# A nanobody against a DUF2442 protein, swap by swap

The target is a DUF2442 domain-containing protein from Geobacteraceae: MYWDVISATVTNHLEFSVTFADGLSGRVKLLPTHLHGVFAPLGDPDMFNRLQVSDGFVSWPGNIDLAPDAMYEAIRRDGEWLLD

The starting binder is a 126-residue nanobody (VHH): QVQLVESGGGSVQAGGSLRLSCAASGNIFSIHQMGWFRQAPGKEREGVAALHVITRRTYYADSVKGRFTVSLDNAKNTVYLQMNSLKPEDTALYYCAAAKDPALSGLGLEEDYDYWGQGTQVTVSA

Modelled complex:
């Protein structure tokens, strides 16, 4: 799918850049207000730095994933995704 | 506001099958993920299966993988849980849940889901 993530790189704490299968790229930033539920562990930089790409989506250890369709749409629309 | 109504629960002998349904109504366009949870007597409610609405990606707890299948019928706004090869330890109250957070992927935790059904009982006898 065009919203498949092909690469992602941590650029700062709670921040990474991403490139999609169709060449779209942009920035994702998790604001502290999003660090709840399944996302709570990402507040630890050691955990956040373990970002990886699997099967077209970004993930972290512990089954912490971000939905690539929502990421793509936000970046297509705004050039970045600020998760609030 | 979203309403979720489960159906299809019942009693079955071990090795049998059941299909649960969860009909969604209301502001369904705000929903990005559907999930199934279950709670056995005296235990915490646990995630069983989930489906992300747009990508149709599915996720399963290890204890049900290969036996349970979650699916979505968009025309009916209904998510299903097909449960095969049922075991007595699958006995529980099964809940349908829906999440508004478009970022959610994977099973998630109970607190990641915003709307809940009333539950439907599944009883598997030895």

All structures and outcomes here are computed predictions and may not reflect real binding. Residues are numbered sequentially along each chain, not by an antibody scheme, and every swap is in the binder.

Two binder loops cover the site. CDR2 meets the target's aromatic W3 and F57 and its acidic D69. CDR3 lies across target H34, G37 and V38, the stretch from D65 to A67, and W81.

## 1. G108N/D112T

In CDR3, G108 grazes target V38, while D112 rests on target G37 and V38 and hydrogen-bonds to the V38 backbone. The predicted outcome of G108N/D112T is a loss of affinity, so the starting design stays.

The variant has no reliable modelled pose. The loop may need glycine's flexibility, or branched threonine may fit poorly at 112, but the two effects cannot be separated.

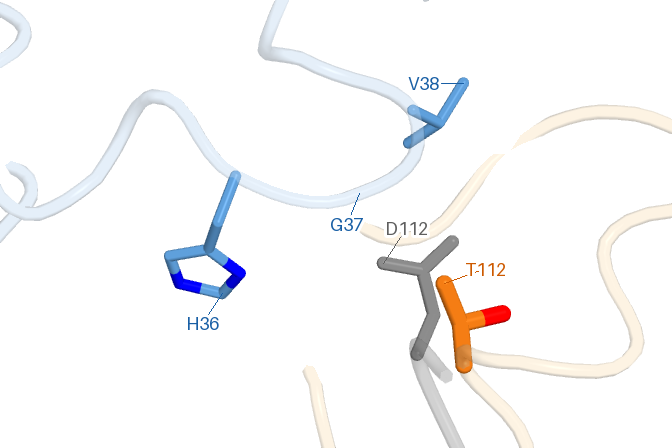
D112T beside target H36, G37 and V38, with the old side chain in gray, the new one in orange and target residues in blue. These views use one predicted model apiece and draw its polar contacts as dashes; some don't hold up in repeat predictions, and the text doesn't count them.

## 2. I54R

I54, in CDR2, lies against target W3 and D69. I54R is predicted to be affinity-enhancing and becomes the best design so far.

Arginine keeps both contacts and adds a salt bridge to target E73. Its long, positively charged side chain plausibly suits this acidic patch while still offering carbon for packing.

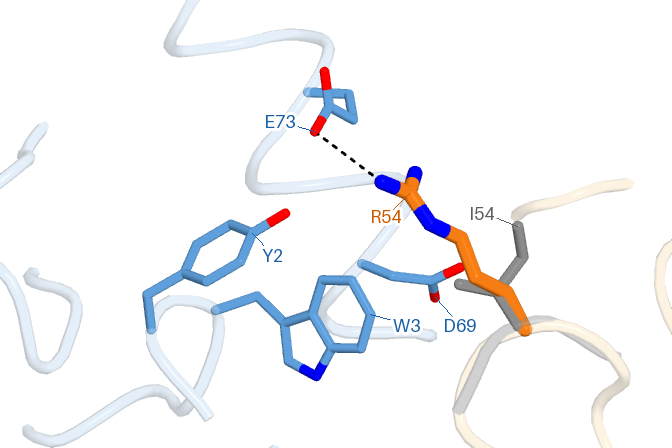
I54R with target W3, D69 and E73.

## 3. A103S/D112N

In CDR3, A103 touches target W81 and shares a backbone-to-backbone hydrogen bond with target A67; D112 holds target G37 and V38. With A103S/D112N, the computed strength of binding grows, and both swaps carry forward.

S103 keeps alanine's contacts and adds a hydrogen bond to target H34, while binder D101 loses its own bond to that histidine. N112 preserves aspartate's contacts without the charge, and binder L104 now reaches target F39. The small serine hydroxyl is an attractive explanation, though either swap could be responsible.

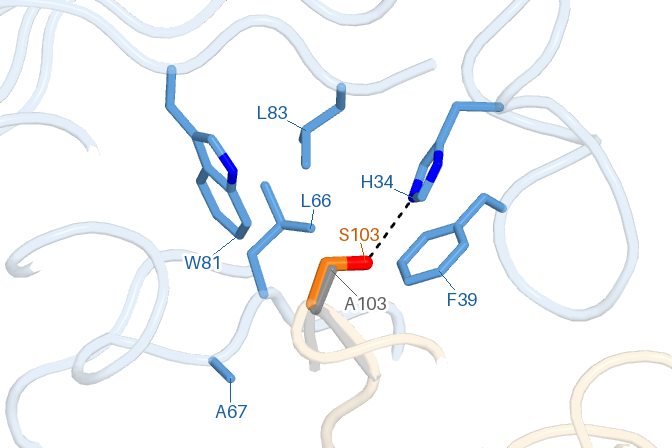
A103S among target H34, F39, A67 and W81.

## 4. D101T

D101, in CDR3, now only brushes target H34 and F39. D101T is expected to weaken binding greatly and is dropped.

Threonine still brushes H34, so the contacts do not explain so large a loss. Aspartate may help shape the loop, a role that a residue can play with little direct contact.

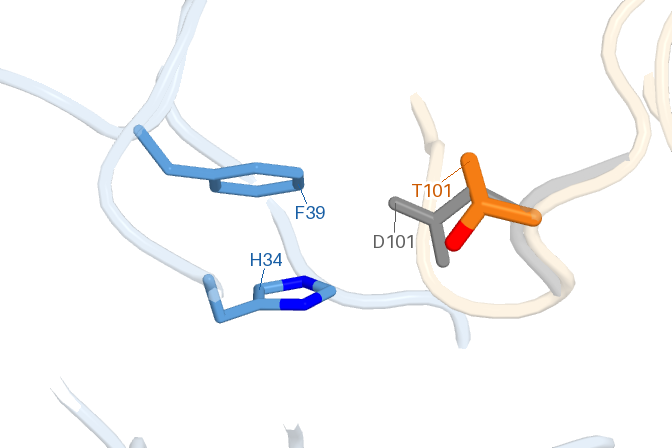
D101T near target H34 and F39.

## 5. R54W

In the best design so far, R54 lies against target W3 and D69, although its salt bridge to E73 no longer appears. R54W is predicted to leave the binder far less able to bind, so arginine stays.

Tryptophan keeps D69 but loses W3. Its rigid double ring may fit poorly here: a larger side chain does not guarantee more packing.

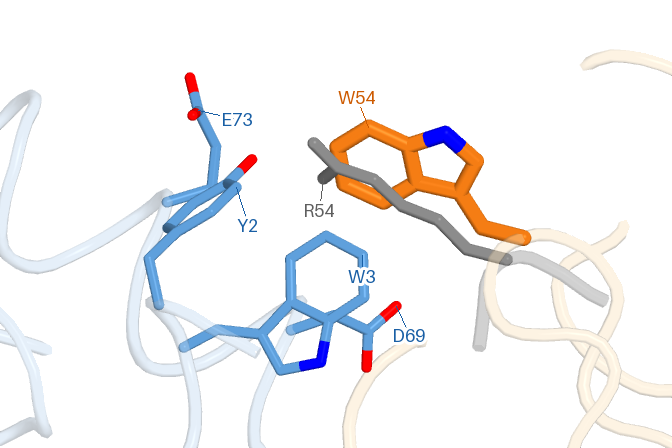
R54W with target W3, D69 and E73.

## 6. S103Q

S103 hydrogen-bonds to target H34 and the A67 backbone and touches W81. The predicted outcome of S103Q is a large loss of affinity, and serine stays.

Glutamine touches target H34, W81 and L83 but makes neither hydrogen bond. The binder shifts, and CDR2 gains contacts, including a salt bridge from R54 to target D69. Meanwhile, binder L104 leaves target F39, and binder S105 leaves target D65 and L66. The longer side chain probably pushes CDR3 out of its seat.

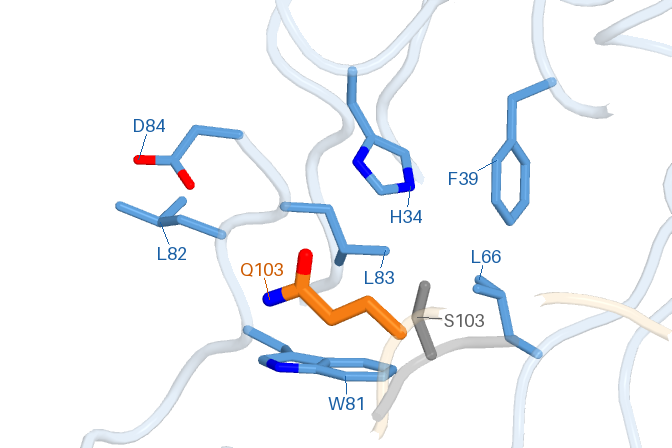
S103Q among target H34, F39, W81 and L83.

## 7. L104I/L109Y

These CDR3 leucines meet neighboring target residues: L104 touches F39, and L109 covers G37 and V38. L104I/L109Y is modelled as strongly affinity-lowering and is set aside.

Y109 keeps leucine's partners, but I104 leaves F39 and only grazes target D65. The pose moves, giving CDR2 new contacts while binder S103 loses both hydrogen bonds. As in step 6, gains in CDR2 seem unable to pay for a displaced CDR3. Either swap could cause the movement.

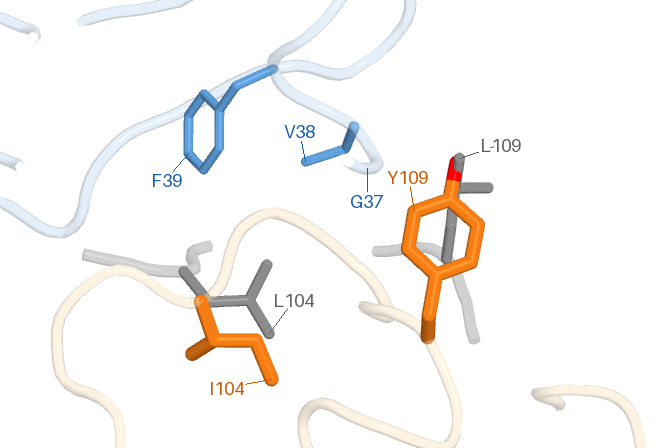
L104I/L109Y beside target G37, V38 and F39.

## 8. R54L/L104Y

R54 contacts target W3 and D69, and L104 contacts target F39. For R54L/L104Y, the predicted strength of binding shrinks sharply, and neither swap is kept.

No dependable pose emerges. Removing a positive charge beside D69 or crowding F39 with a tyrosine ring could each contribute.

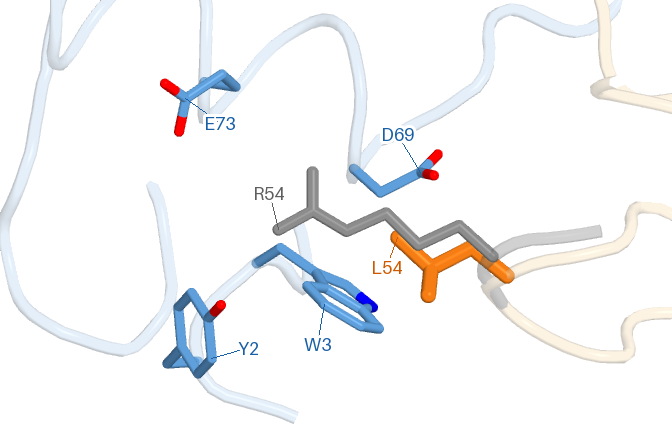
R54L with target W3, D69 and E73.

## 9. R54K/N112L

R54 rests on target W3 and D69, while N112 touches target G37 and V38 and bonds to the V38 backbone. R54K/N112L is expected to weaken binding severely and is dropped.

The binder cannot be placed with confidence. Lysine keeps the charge but has a different tip from arginine, and leucine's side chain cannot hydrogen-bond. Either difference might matter.

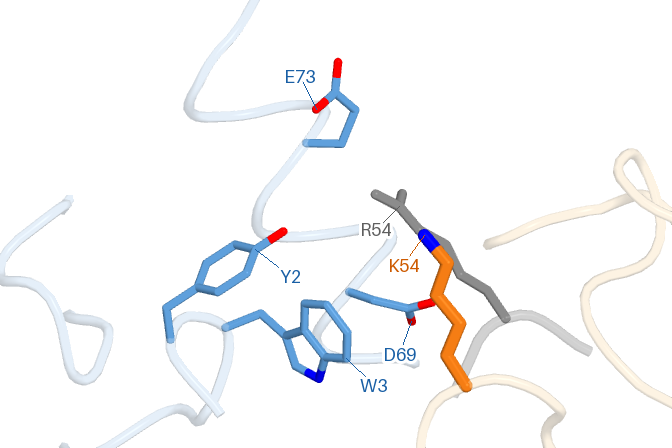
R54K with target W3, D69 and E73.

## 10. R57S/L109T

R57, in CDR2, forms a salt bridge with target D4, bonds to the D55 backbone and leans on target F57. Binder L109 covers target G37 and V38. R57S/L109T is predicted to leave the binder much less able to bind and is not kept.

The pose is uncertain. Both replacements are shorter, so the binder may lose packing in two loops at once.

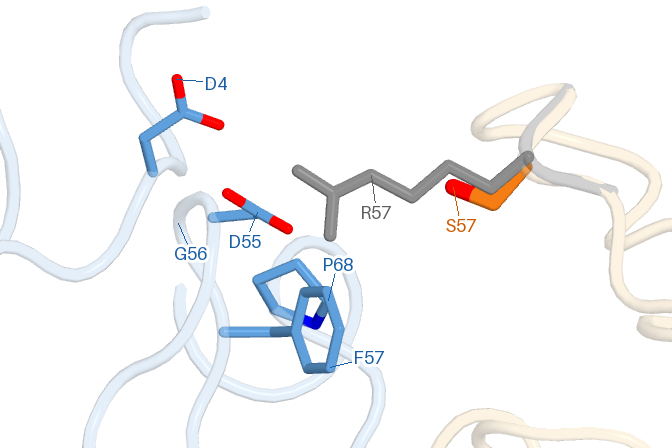
R57S laid onto the earlier design's pose, near target D4, D55 and F57.

## 11. R57Y

Binder R57, with its links to target D4, D55 and F57, now changes alone. The predicted outcome of R57Y is a gain of affinity, making this the best design so far.

Tyrosine trades those contacts for a hydrogen bond to target W3. A ring with a polar tip may suit this partly aromatic surface, and the D4 salt bridge appears dispensable.

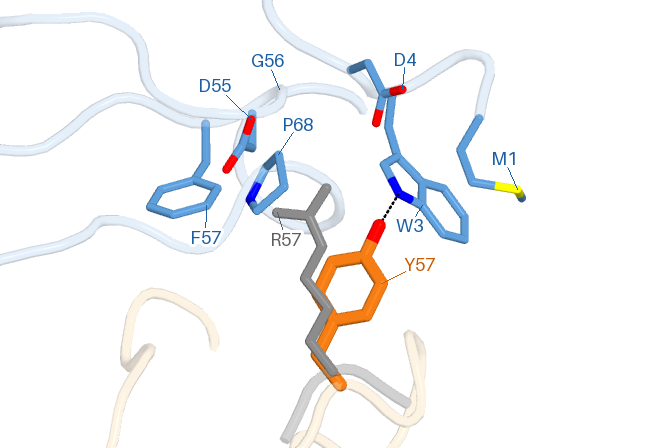
R57Y among target W3, D4, D55 and F57.

## 12. R54I/S103I

R54 now touches only target D69, while S103 retains its bonds to target H34 and A67 and its contact with W81. R54I/S103I is computed to be strongly affinity-lowering and is discarded.

There is no trustworthy pose to inspect. R54I undoes step 2, and S103I removes a hydroxyl while adding bulk where glutamine fares badly, so both are suspects.

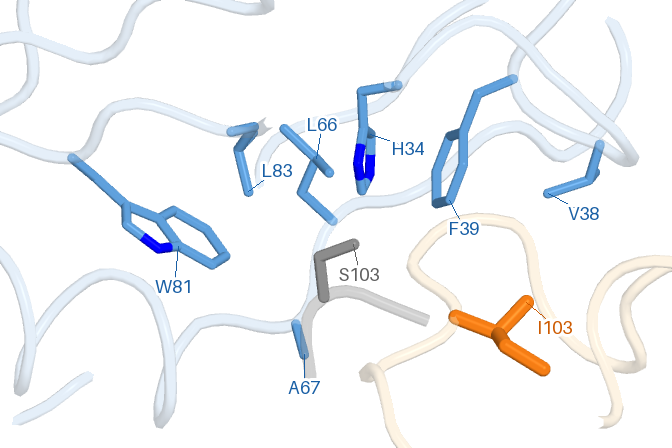
S103I laid onto the earlier design's pose, among target H34, A67 and W81.

## 13. P102V

P102, in CDR3, makes only glancing contact with target A67 and A70. With P102V, the modelled strength of binding shrinks greatly, so proline stays.

Valine sits more firmly on A70, but contacts vanish elsewhere: binder Y57 loses target W3, binder L104 loses target F39, and binder N112 loses target G37. Proline restricts the backbone and probably holds CDR3 in a shape that supports the wider interface.

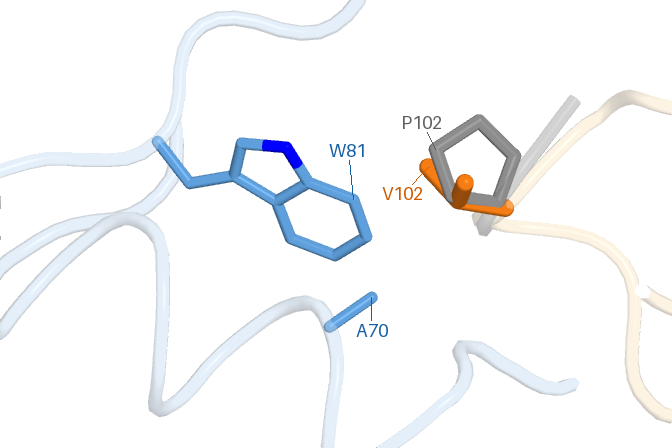
P102V near target A70 and W81.

## 14. T55V/L109F

T55, in CDR2, lies against target W3 and D69, and L109 against target G37 and V38. T55V/L109F is expected to weaken binding greatly and is dropped.

The variant finds no convincing pose. Valine has threonine's shape without its hydroxyl, and phenylalanine is bulkier than leucine, so lost polarity and crowding are both possible causes.

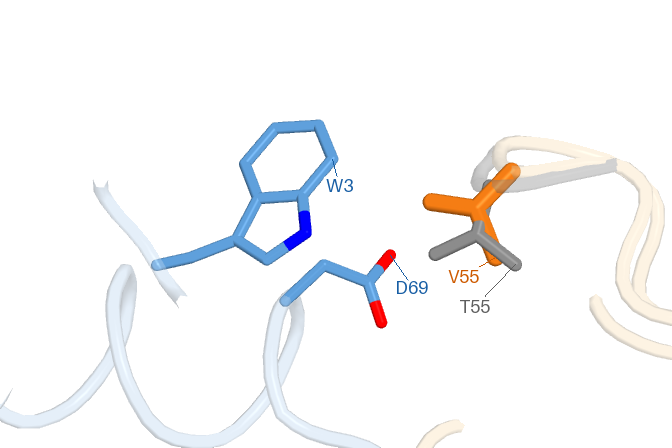
T55V beside target W3 and D69.

## 15. R54Y

R54 still rests on target D69. R54Y is predicted to leave the binder far less able to bind, and the best design so far stands.

Tyrosine touches both W3 and D69 of the target, but binder Y57 loses its hydrogen bond to W3. That loss, or the removal of positive charge near D69, may outweigh the added packing.

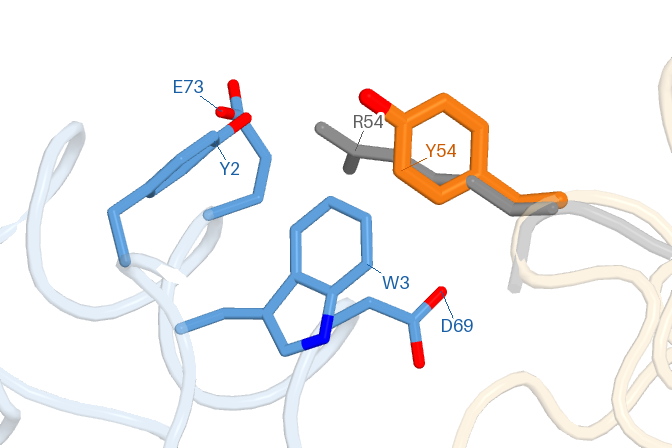
R54Y with target W3, D69 and E73.

## 16. H52R/R54F

Both CDR2 residues meet target D69, H52 through a hydrogen bond and R54 through packing. The predicted outcome of H52R/R54F is a gain of affinity, and both swaps carry forward.

R52 forms a salt bridge with D69 and touches target A67, while F54 lies against target W3 and D69. Binder Y57 gains target F57 and binder S103 gains target L83, though binder L104 loses target F39.

Compare the lone aromatic swaps in steps 5 and 15. Supplying the positive charge from position 52 may free 54 to carry a ring, although neither H52R nor R54F is tested alone.

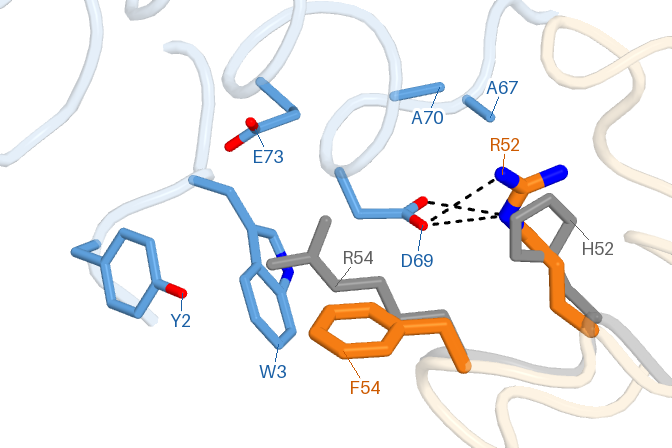
H52R/R54F among target W3, A67, D69 and E73.

## 17. T55R/G108V

T55 contacts target W3 and D69, and G108 skims target V38. T55R/G108V is predicted to be strongly affinity-lowering and is not kept.

Without a reliable pose, the cause stays open. Arginine may crowd CDR2, or valine may resist a backbone turn that glycine allows in CDR3.

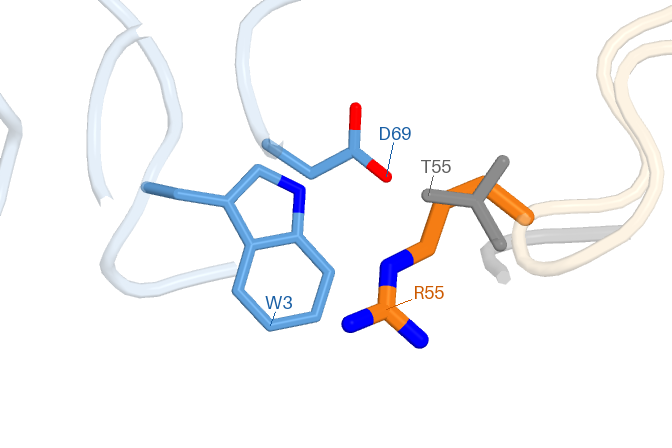
T55R beside target W3 and D69.

## What this target wants from a binder

The best design overall comes from step 16: QVQLVESGGGSVQAGGSLRLSCAASGNIFSIHQMGWFRQAPGKEREGVAALRVFTRYTYYADSVKGRFTVSLDNAKNTVYLQMNSLKPEDTALYYCAAAKDPSLSGLGLEENYDYWGQGTQVTVSA

It differs from the start by H52R/I54F/R57Y/A103S/D112N and is predicted to bind far better, with a confidently modelled interface.

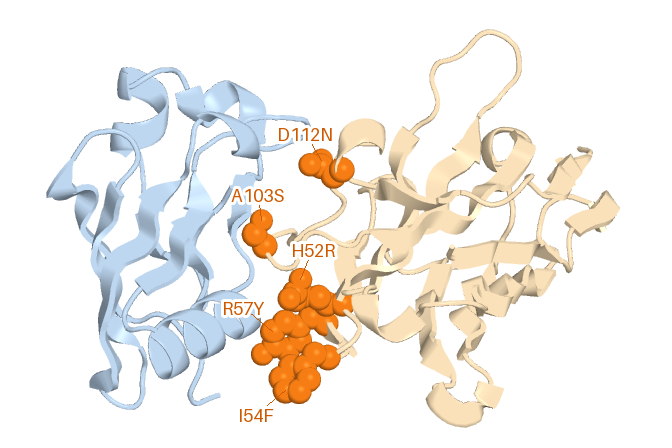
The final complex, with the target in pale blue, the binder in pale orange and side chains that differ from the start as orange spheres.

In CDR2, the predictions favor a positive charge near target D69 together with packing around target W3. The best arrangement tried has arginine at 52, phenylalanine at 54, threonine at 55 and a hydrogen-bonding tyrosine at 57.

In CDR3, they favor a small, polar serine at 103, bonding to target H34 and the A67 backbone. Binder S105, never varied, lies along target D65 to A67. Leucine at 109 and asparagine at 112 cover target G37 and V38, with the asparagine bonding to the V38 backbone.

The predictions argue against bulk at 103, an aromatic ring at 54 without arginine at 52, and replacing D101 or P102 merely because they touch little. Binder T55, L104, G108 and L109 are also safer left alone, though that evidence comes only from paired swaps.